# Edits to an antibody Fv modelled against a BrnT family toxin

The target was a BrnT family toxin from a Chloroflexia bacterium, possibly a single domain of the protein.

Target sequence: MKHDVTPTEVEEVMASDSIVVRQTYKNRLQVTGLTFHGRVLAVVIGPAPDNPRVYYTFSARPASRKERRFYQEQREP

Starting Fv, numbered sequentially along each chain: VH: QVQLVESGGGVVQPGRSLRLSCAASGFTFSNYGMHWVRQTPDRGLEWVAIIKQGGVTIFYADSVKGRFTISRDNYKNTLYLQMNSLRAEDTAVYFCARDLTRNPLLPVMAYWGQGTLVTVSS VL: DIQMTQSPSTLSASVGDRVTITCRASQSISNYLAWYQQKPGKAPKLLIYKASTLYTGVPSRFSGSGSGTEFTLTISGLQPDDFVTYYCLQEYTKSTFGQGTKVEIK

This is the structural model for those sequences.
């Protein structure tokens, strides 16, 4: 599939210091960030019940045009 | 400049309540996990609670669970700690702290306020 | 909760000495351990996280090692500003601090 996101790409985004985080209306967060090769992803994560360090990935996809624009505007200086 | 300023400490009798505030500035508050940590007069550090970026995901130390409530107002850039049913052992300097990065998987406290003193005594 | 046992409680040393502080966890915490420095009357200051990753701006004389249940902080060539208190912190689940180590001038 042309737009499949690999586990490695998700790990690259989740290890990045240059992410933008926003709440989705449940206890989930959307993390927008770059892979090593410059692909911008939108990764949705939710918390594990007992450990603040553990999140489950619910989805990962290429960021939309609007999300890429928001990412550029909001990323850390 | 990242700045965290705690307020609301004071002297209170056992069984009473107190609410602490932590005013944040110099960063996008909603993008970071936030913590409360306390230090007793005999210099012991104790982590109290964490609240994640969205304000929904929360964890407490067992010593305060059921009595303390951490919350945040991302519009006002303020972190709160509501402390109910206070005990003598809750006497401490209370610090707020921000995670090092925006990454919710890396809750590493890197930026700290100056602390506010809570004294619980008869 | 995971218990963290820090040793020694107090350490006497001279400027230029190499010193080692140890933390032991009651169960494995992988590499999720941080080290903090604290001067009297001030908030703690992050030195090391993930057991061995030096926080930006921290002098290279500080180093961390270990995984699982045993961890060390090493200060190579103590400086006058280093005679303060050090804490370890496990970050594996619901953070827990060690009891602290005060480094005093001999």
């Amino acid at each position: 599939m042309k737009h499949d996101v690999t586990p490695t790409e998700v790990e690259e985004v989740m290890a990045s210091d240059s992410i933008v985080v926003r709440q989705t209306y449940k206890n989930r967060l959307q993390v927008t960030g770059l892979t090593f090769h410059g692909r911008v992803l939108a990764v949705v994560i939710g918390p594990a019940p007992d450990n603040p360090r553990v999140y489950y990935t619910f989805s990962a996809r290429p960021a939309s045009r609007k999300e890429r624009r928001f990412y550029q505007e909001q990323r850390e200086p | 400049q990242v700045q965290l300023v705690e307020s609301g400490g004071g002297v209170v009798q056992p069984g009473r309540s107190l609410r602490l505030s932590c005013a944040a500035s110099g960063f996008t508050f909603s993008n970071y996990g936030m913590h409360w940590v306390r230090q007793t007069p005999d210099r012991g550090l104790e982590w109290v609670a964490i609240i994640k970026q969205g304000g929904v995901t929360i964890f407490y130390a067992d010593s305060v669970k059921g009595r303390f409530t951490i919350s945040r107002d991302n519009y006002k850039n303020t972190l709160y700690l509501q402390m109910n049913s206070l005990r003598a052992e809750d006497t401490a300097v209370y610090f707020c702290a921000r995670d090092l990065t925006r990454n919710p998987l890396l809750p590493v406290m890197a930026y700290w306020g100056q602390g506010t003193l809570v004294t619980v005594s008869s | 909760d995971i218990q963290m046992t820090q040793s020694p409680s107090t350490l006497s040393a001279s400027v230029g000495d190499r010193v080692t502080i140890t933390c032991r966890a009651s169960q494995s915490i992988s590499n999720y351990l941080a080290w903090y420095q604290q001067k009297p009357g001030k908030a703690p200051k992050l030195l090391i996280y993930k057991a061995s990753t030096l926080y930006t701006g921290v002098p290279s004389r500080f180093s961390g090692s270990g995984s699982g249940t045993e961890f060390t902080l090493t200060i190579s060539g103590l400086q006058p500003d280093d005679f303060v208190t050090y804490y370890c912190l496990q970050e594996y689940t619901k953070s827990t601090f060690g009891q602290g180590t005060k480094v005093e001038i001999k």

All structures and effects on binding described here were computed, and none was measured.

## Heavy-chain Asn31Ile

With Asn31Ile in CDR-H1, the candidate ranked lower than the starting design and was dropped. Asparagine had hydrogen-bonded to the backbone of Val21, in a target strand. The isoleucine side chain cannot form that bond, which may explain the decline, although the variant could not be placed reliably.

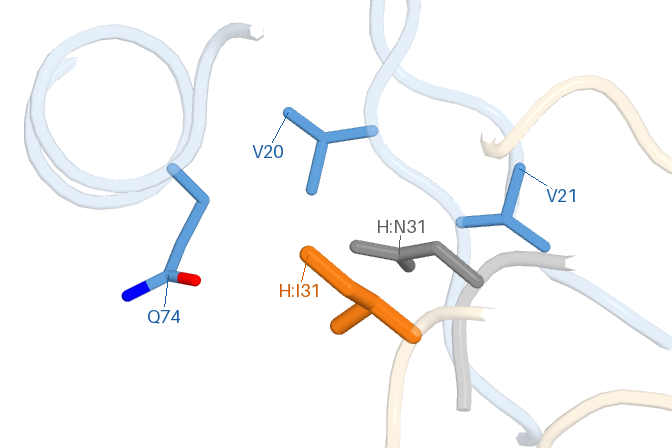
Heavy-chain Asn31Ile near target Val20, Val21 and Gln74, with the old side chain gray, the new one orange and target residues blue. The close-ups each come from a single predicted structure, whose polar contacts are dashed; the text goes by what most predictions agree on, which may be fewer bonds.

## Heavy-chain Pro107Leu

Predicted affinity was essentially unchanged by Pro107Leu in CDR-H3. Proline had rested against target Arg53, and leucine reached both Arg53 and Pro52. The added nonpolar contact brought no evident benefit, so the starting design was retained.

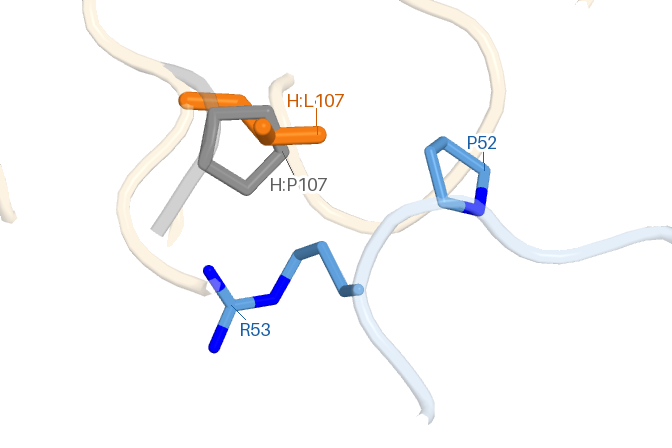
Heavy-chain Pro107Leu beside target Pro52 and Arg53.

## Light-chain Tyr32Phe

Tyr32Phe, in CDR-L1, came out behind in the prediction and was discarded. Tyrosine had lain against Arg53 in a target loop. The edit removed only the hydroxyl, hinting that polarity was useful beside this charged residue, but the modelled complex was too uncertain to confirm it.

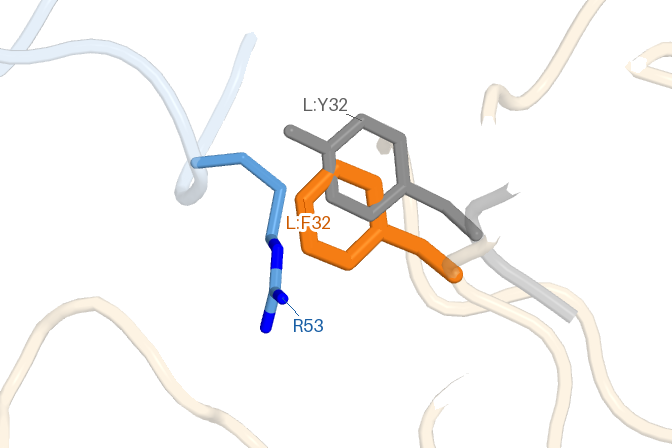
Light-chain Tyr32Phe beside target Arg53.

## Heavy-chain Pro104Val

Pro104Val in CDR-H3 was inferior by the score and was not kept. Proline had nestled against Leu29 and Tyr55 on the target's strands. Valine is also small and nonpolar, but lacks the ring that restrains the backbone. With no dependable model of the variant, a change in loop shape remained only a possible cause.

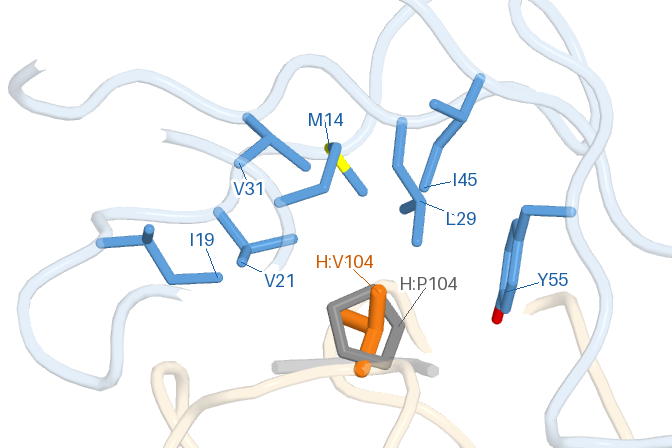
Heavy-chain Pro104Val among target Met14, Ile19, Val21, Leu29, Val31, Ile45 and Tyr55.

## Heavy-chain Pro104Arg

The Pro104Arg candidate was expected to be a weaker binder, leaving the starting design in place. Its binding geometry was unresolved. A long, charged side chain was probably a poor substitute for proline on the largely hydrophobic surface around target Leu29 and Tyr55.

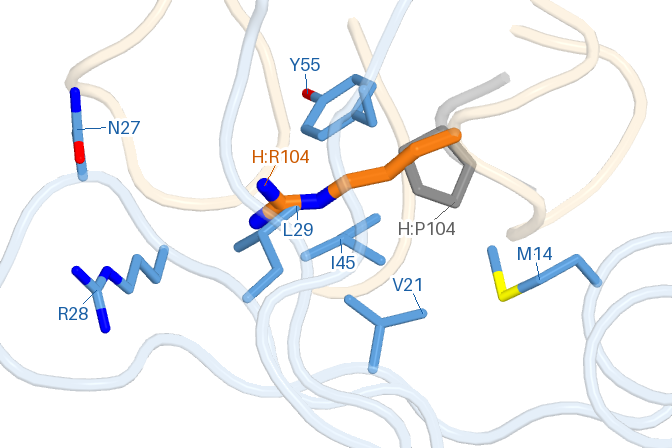
Heavy-chain Pro104Arg, laid onto the earlier design's pose, near target Met14, Val21, Asn27, Arg28, Leu29, Ile45 and Tyr55.

## Light-chain Tyr32Asp

Predicted affinity rose with Tyr32Asp, and this candidate became the best design so far. Aspartate preserved tyrosine's contact with target Arg53 and added a salt bridge to it. Elsewhere, heavy-chain Pro104 gained contact with target Val21 and Val31, while heavy-chain Leu105 lost its backbone hydrogen bond to Arg53. Together with the phenylalanine result, this suggested that a complementary charge served Arg53 better than an aromatic ring.

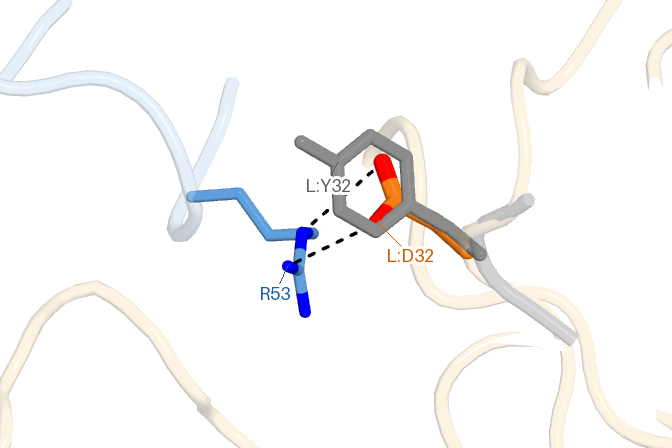
Light-chain Tyr32Asp beside target Arg53.

## Heavy-chain Pro104Leu

Tested on the design carrying light-chain Asp32, Pro104Leu ranked far lower and was rejected. Proline had occupied a hydrophobic patch formed by target Val21, Leu29, Val31, Ile45 and Tyr55. No trustworthy arrangement emerged for leucine, but the result suggested that hydrophobicity alone could not replace proline's compact, rigid shape.

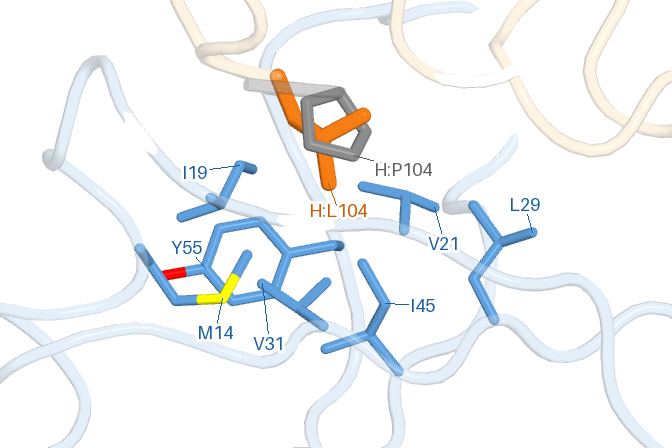
Heavy-chain Pro104Leu among target Met14, Ile19, Val21, Leu29, Val31, Ile45 and Tyr55.

## Light-chain Glu91Tyr

Glu91Tyr in CDR-L3 caused a large fall in predicted affinity and was set aside. Glutamate had only grazed target Arg53, and the tyrosine variant's placement was uncertain, so the contacts did not explain the size of the effect. Losing a negative charge near the arginine, or crowding the site with a ring, may have contributed.

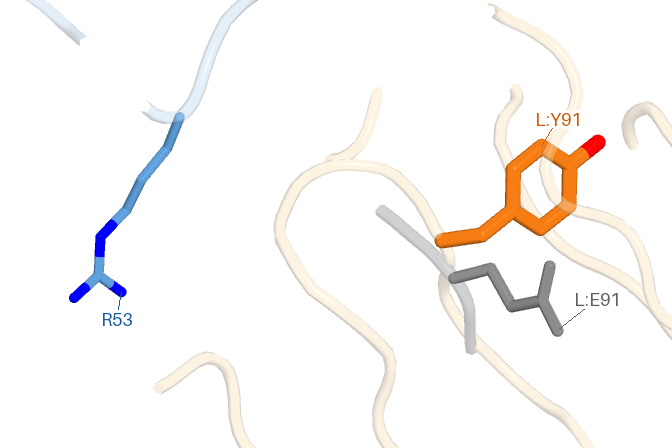
Light-chain Glu91Tyr near target Arg53.

## Heavy-chain Leu105Arg

Leu105Arg, in CDR-H3, came out far ahead in the prediction and joined light-chain Asp32 in the best design so far. Leucine had lain against target Met14 and Tyr55. Arginine kept both contacts, formed a salt bridge with Glu11 in a target helix and hydrogen-bonded to the Tyr55 backbone. Its aliphatic stem apparently did leucine's job while its charged tip reached new polar partners. Heavy-chain Ile50 also gained contact with target Pro52, and heavy-chain Pro104 lost contact with target Val31.

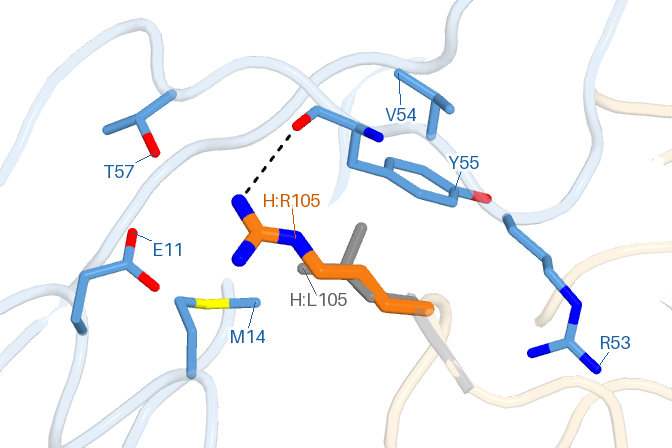
Heavy-chain Leu105Arg among target Glu11, Met14, Arg53, Val54, Tyr55 and Thr57.

## Heavy-chain Thr57Leu

The candidate with Thr57Leu in CDR-H2 was far inferior by the score, and threonine stayed. Threonine had touched target Pro47, whereas leucine also reached Asn27 and Leu29. However, heavy-chain Gln53 lost contact with that same Leu29, heavy-chain Phe59 parted from target Pro49, and heavy-chain Asn31 lost a hydrogen bond to target Gln74. The larger side chain seemed to make its contacts at the expense of others.

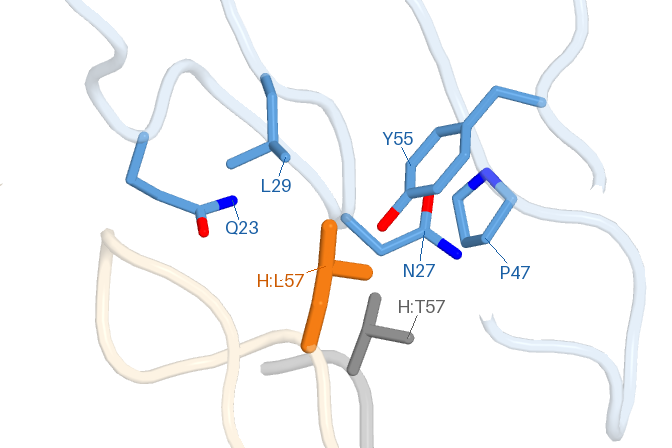
Heavy-chain Thr57Leu near target Gln23, Asn27, Leu29, Pro47 and Tyr55.

## Heavy-chain Gly55Glu

Gly55Glu in CDR-H2 ranked higher and was carried forward with light-chain Asp32 and heavy-chain Arg105. Glycine had made no consistent target contact. Glutamate hydrogen-bonded through its backbone to target Gln23, which neighbouring heavy-chain Val56 now also touched. Contacts of heavy-chain Lys52 with target Pro52 and heavy-chain Phe59 with target Pro49 were lost. Because the new bond used the backbone, the gain may have reflected a resettled loop more than the added charge.

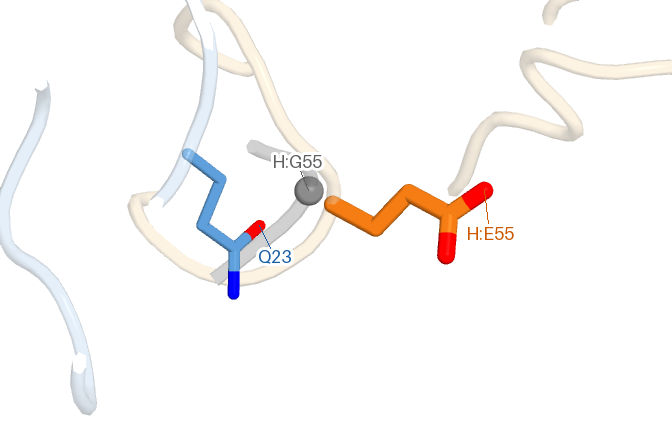
Heavy-chain Gly55Glu beside target Gln23.

## Heavy-chain Arg102Lys

Arg102Lys in CDR-H3 was expected to bind much more weakly and was not adopted. Arginine had hydrogen-bonded to the backbones of target Ile19 and Gln74, lain against Ile19 and Glu76, and formed a salt bridge with Glu76. Lysine kept the Ile19 interactions and bonded to the Asp17 backbone, but lost Gln74 and Glu76. Heavy-chain Asn31 also lost its bond to Gln74, among other shifts. Positive charge alone appeared insufficient, probably because spanning these sites required arginine's broad guanidinium group.

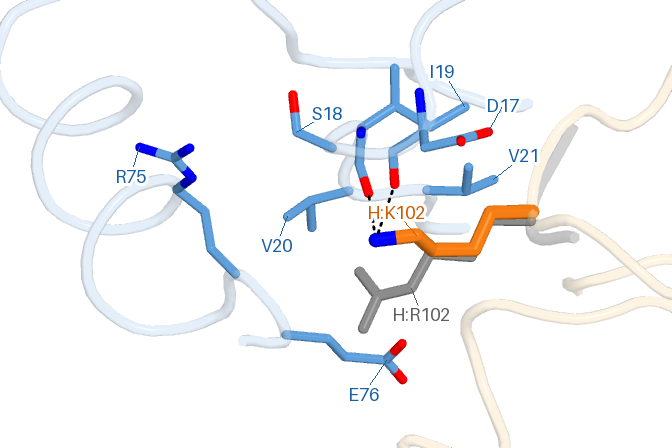
Heavy-chain Arg102Lys near target Asp17, Ser18, Ile19, Val20, Val21, Arg75 and Glu76.

## Heavy-chain Thr57Asp

Predicted affinity fell with Thr57Asp, so the best design so far was unchanged. Aspartate retained the contact with target Pro47 and added a hydrogen bond to target Tyr55. Although some contacts formed elsewhere, heavy-chain Arg105 lost its hydrogen bonds to the target's Tyr55 backbone and Thr57, and heavy-chain Gln53 lost contact with target Leu29. As with leucine, a local gain seemed to be outweighed by disturbance of other interactions.

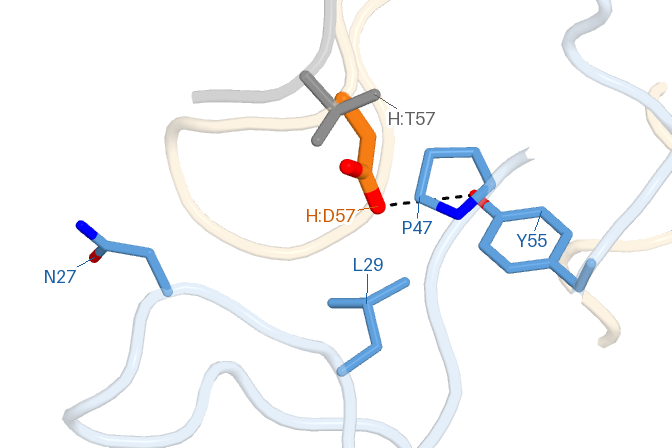
Heavy-chain Thr57Asp near target Asn27, Leu29, Pro47 and Tyr55.

## Heavy-chain Pro104Leu with Arg105 and Glu55 present

On this background, Pro104Leu came out behind in the prediction and was discarded. Proline had contacted target Leu29, Ile45 and Tyr55; leucine kept Tyr55 but exchanged the others for Ile19 and Val21. Despite new contacts elsewhere, heavy-chain Asn31 lost its bond to the target Val21 backbone, heavy-chain Ile50 left target Pro52, and heavy-chain Lys52 left target Tyr55. Leucine apparently sat differently on the patch, consistent with a need for proline's shape.

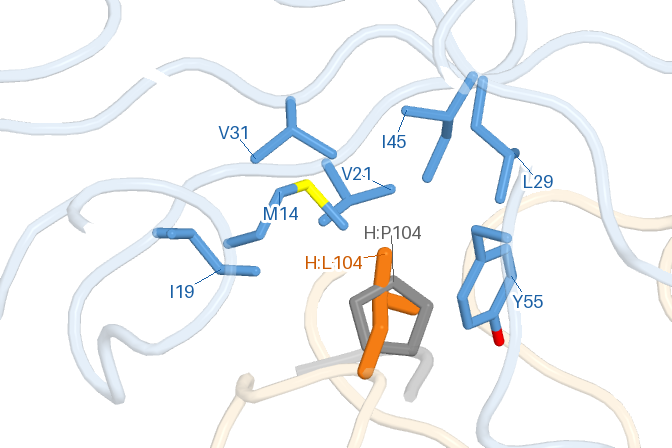
Heavy-chain Pro104Leu among target Met14, Ile19, Val21, Leu29, Val31, Ile45 and Tyr55.

## Heavy-chain Pro107Arg

Pro107Arg ranked far lower than the best design so far and was rejected. Proline had rested against target Arg53, which the new arginine scarcely reached. Heavy-chain Pro104 gained contact with target Val21, but heavy-chain Arg105 lost its bond to target Thr57 and heavy-chain Ile50 left target Pro52. Since leucine had been tolerated here, repulsion from Arg53 was a likelier cause than loss of the proline ring.

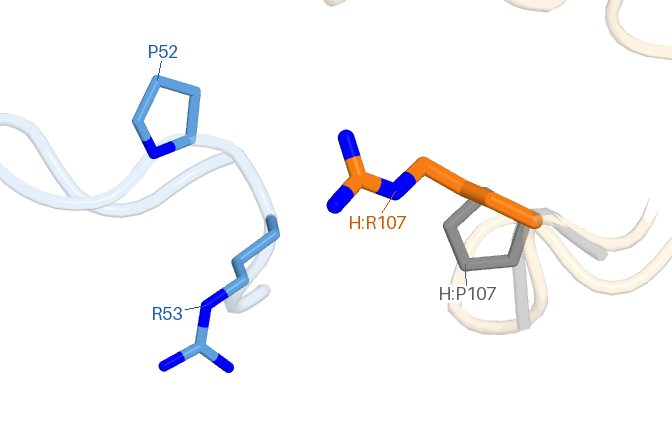
Heavy-chain Pro107Arg near target Pro52 and Arg53.

## The resulting design

The best design overall carried light-chain Tyr32Asp and heavy-chain Gly55Glu + Leu105Arg. It ranked far higher than the starting design, and its interface was predicted with confidence.

Final sequence: VH: QVQLVESGGGVVQPGRSLRLSCAASGFTFSNYGMHWVRQTPDRGLEWVAIIKQGEVTIFYADSVKGRFTISRDNYKNTLYLQMNSLRAEDTAVYFCARDLTRNPRLPVMAYWGQGTLVTVSS VL: DIQMTQSPSTLSASVGDRVTITCRASQSISNDLAWYQQKPGKAPKLLIYKASTLYTGVPSRFSGSGSGTEFTLTISGLQPDDFVTYYCLQEYTKSTFGQGTKVEIK

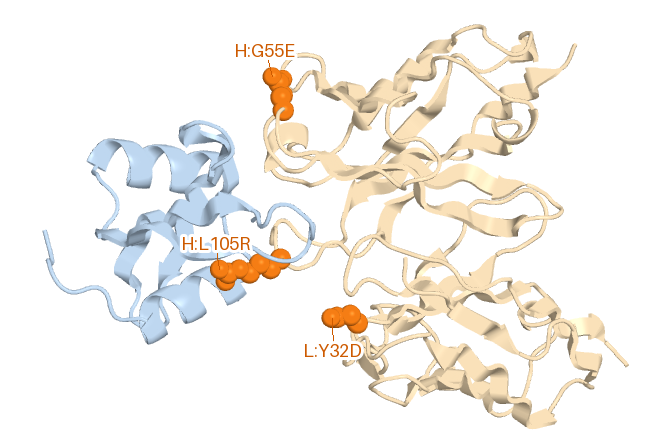
The final complex, with the target pale blue, the binder pale orange and side chains that differ from the start shown as orange spheres.

## What the predictions favor against this target

The predictions favored a compact, rigid residue on the target's hydrophobic strand surface, flanked by two arginines. Heavy-chain Pro104 covered target Leu29, Ile45 and Tyr55, and outranked valine, leucine and arginine. Heavy-chain Arg102 linked target Ile19 to Gln74 and Glu76, a role lysine did not fill. Heavy-chain Arg105 combined nonpolar contact at target Met14 and Tyr55 with a salt bridge to Glu11.

Around target Arg53, the models preferred acidic partners: light-chain Asp32 and Glu91 both formed salt bridges with it in the final complex. Heavy-chain position 107 accepted proline or leucine. Arginine there, and aromatic residues at light-chain positions 32 and 91, were disfavored.

At the edges, the predictions favored heavy-chain Asn31 for hydrogen bonding to the target Val21 backbone and Gln74, heavy-chain Glu55 over glycine beside target Gln23, and a small, neutral threonine at heavy-chain position 57 against target Pro47. They argued against adding bulk or charge where a new contact came at the cost of established ones.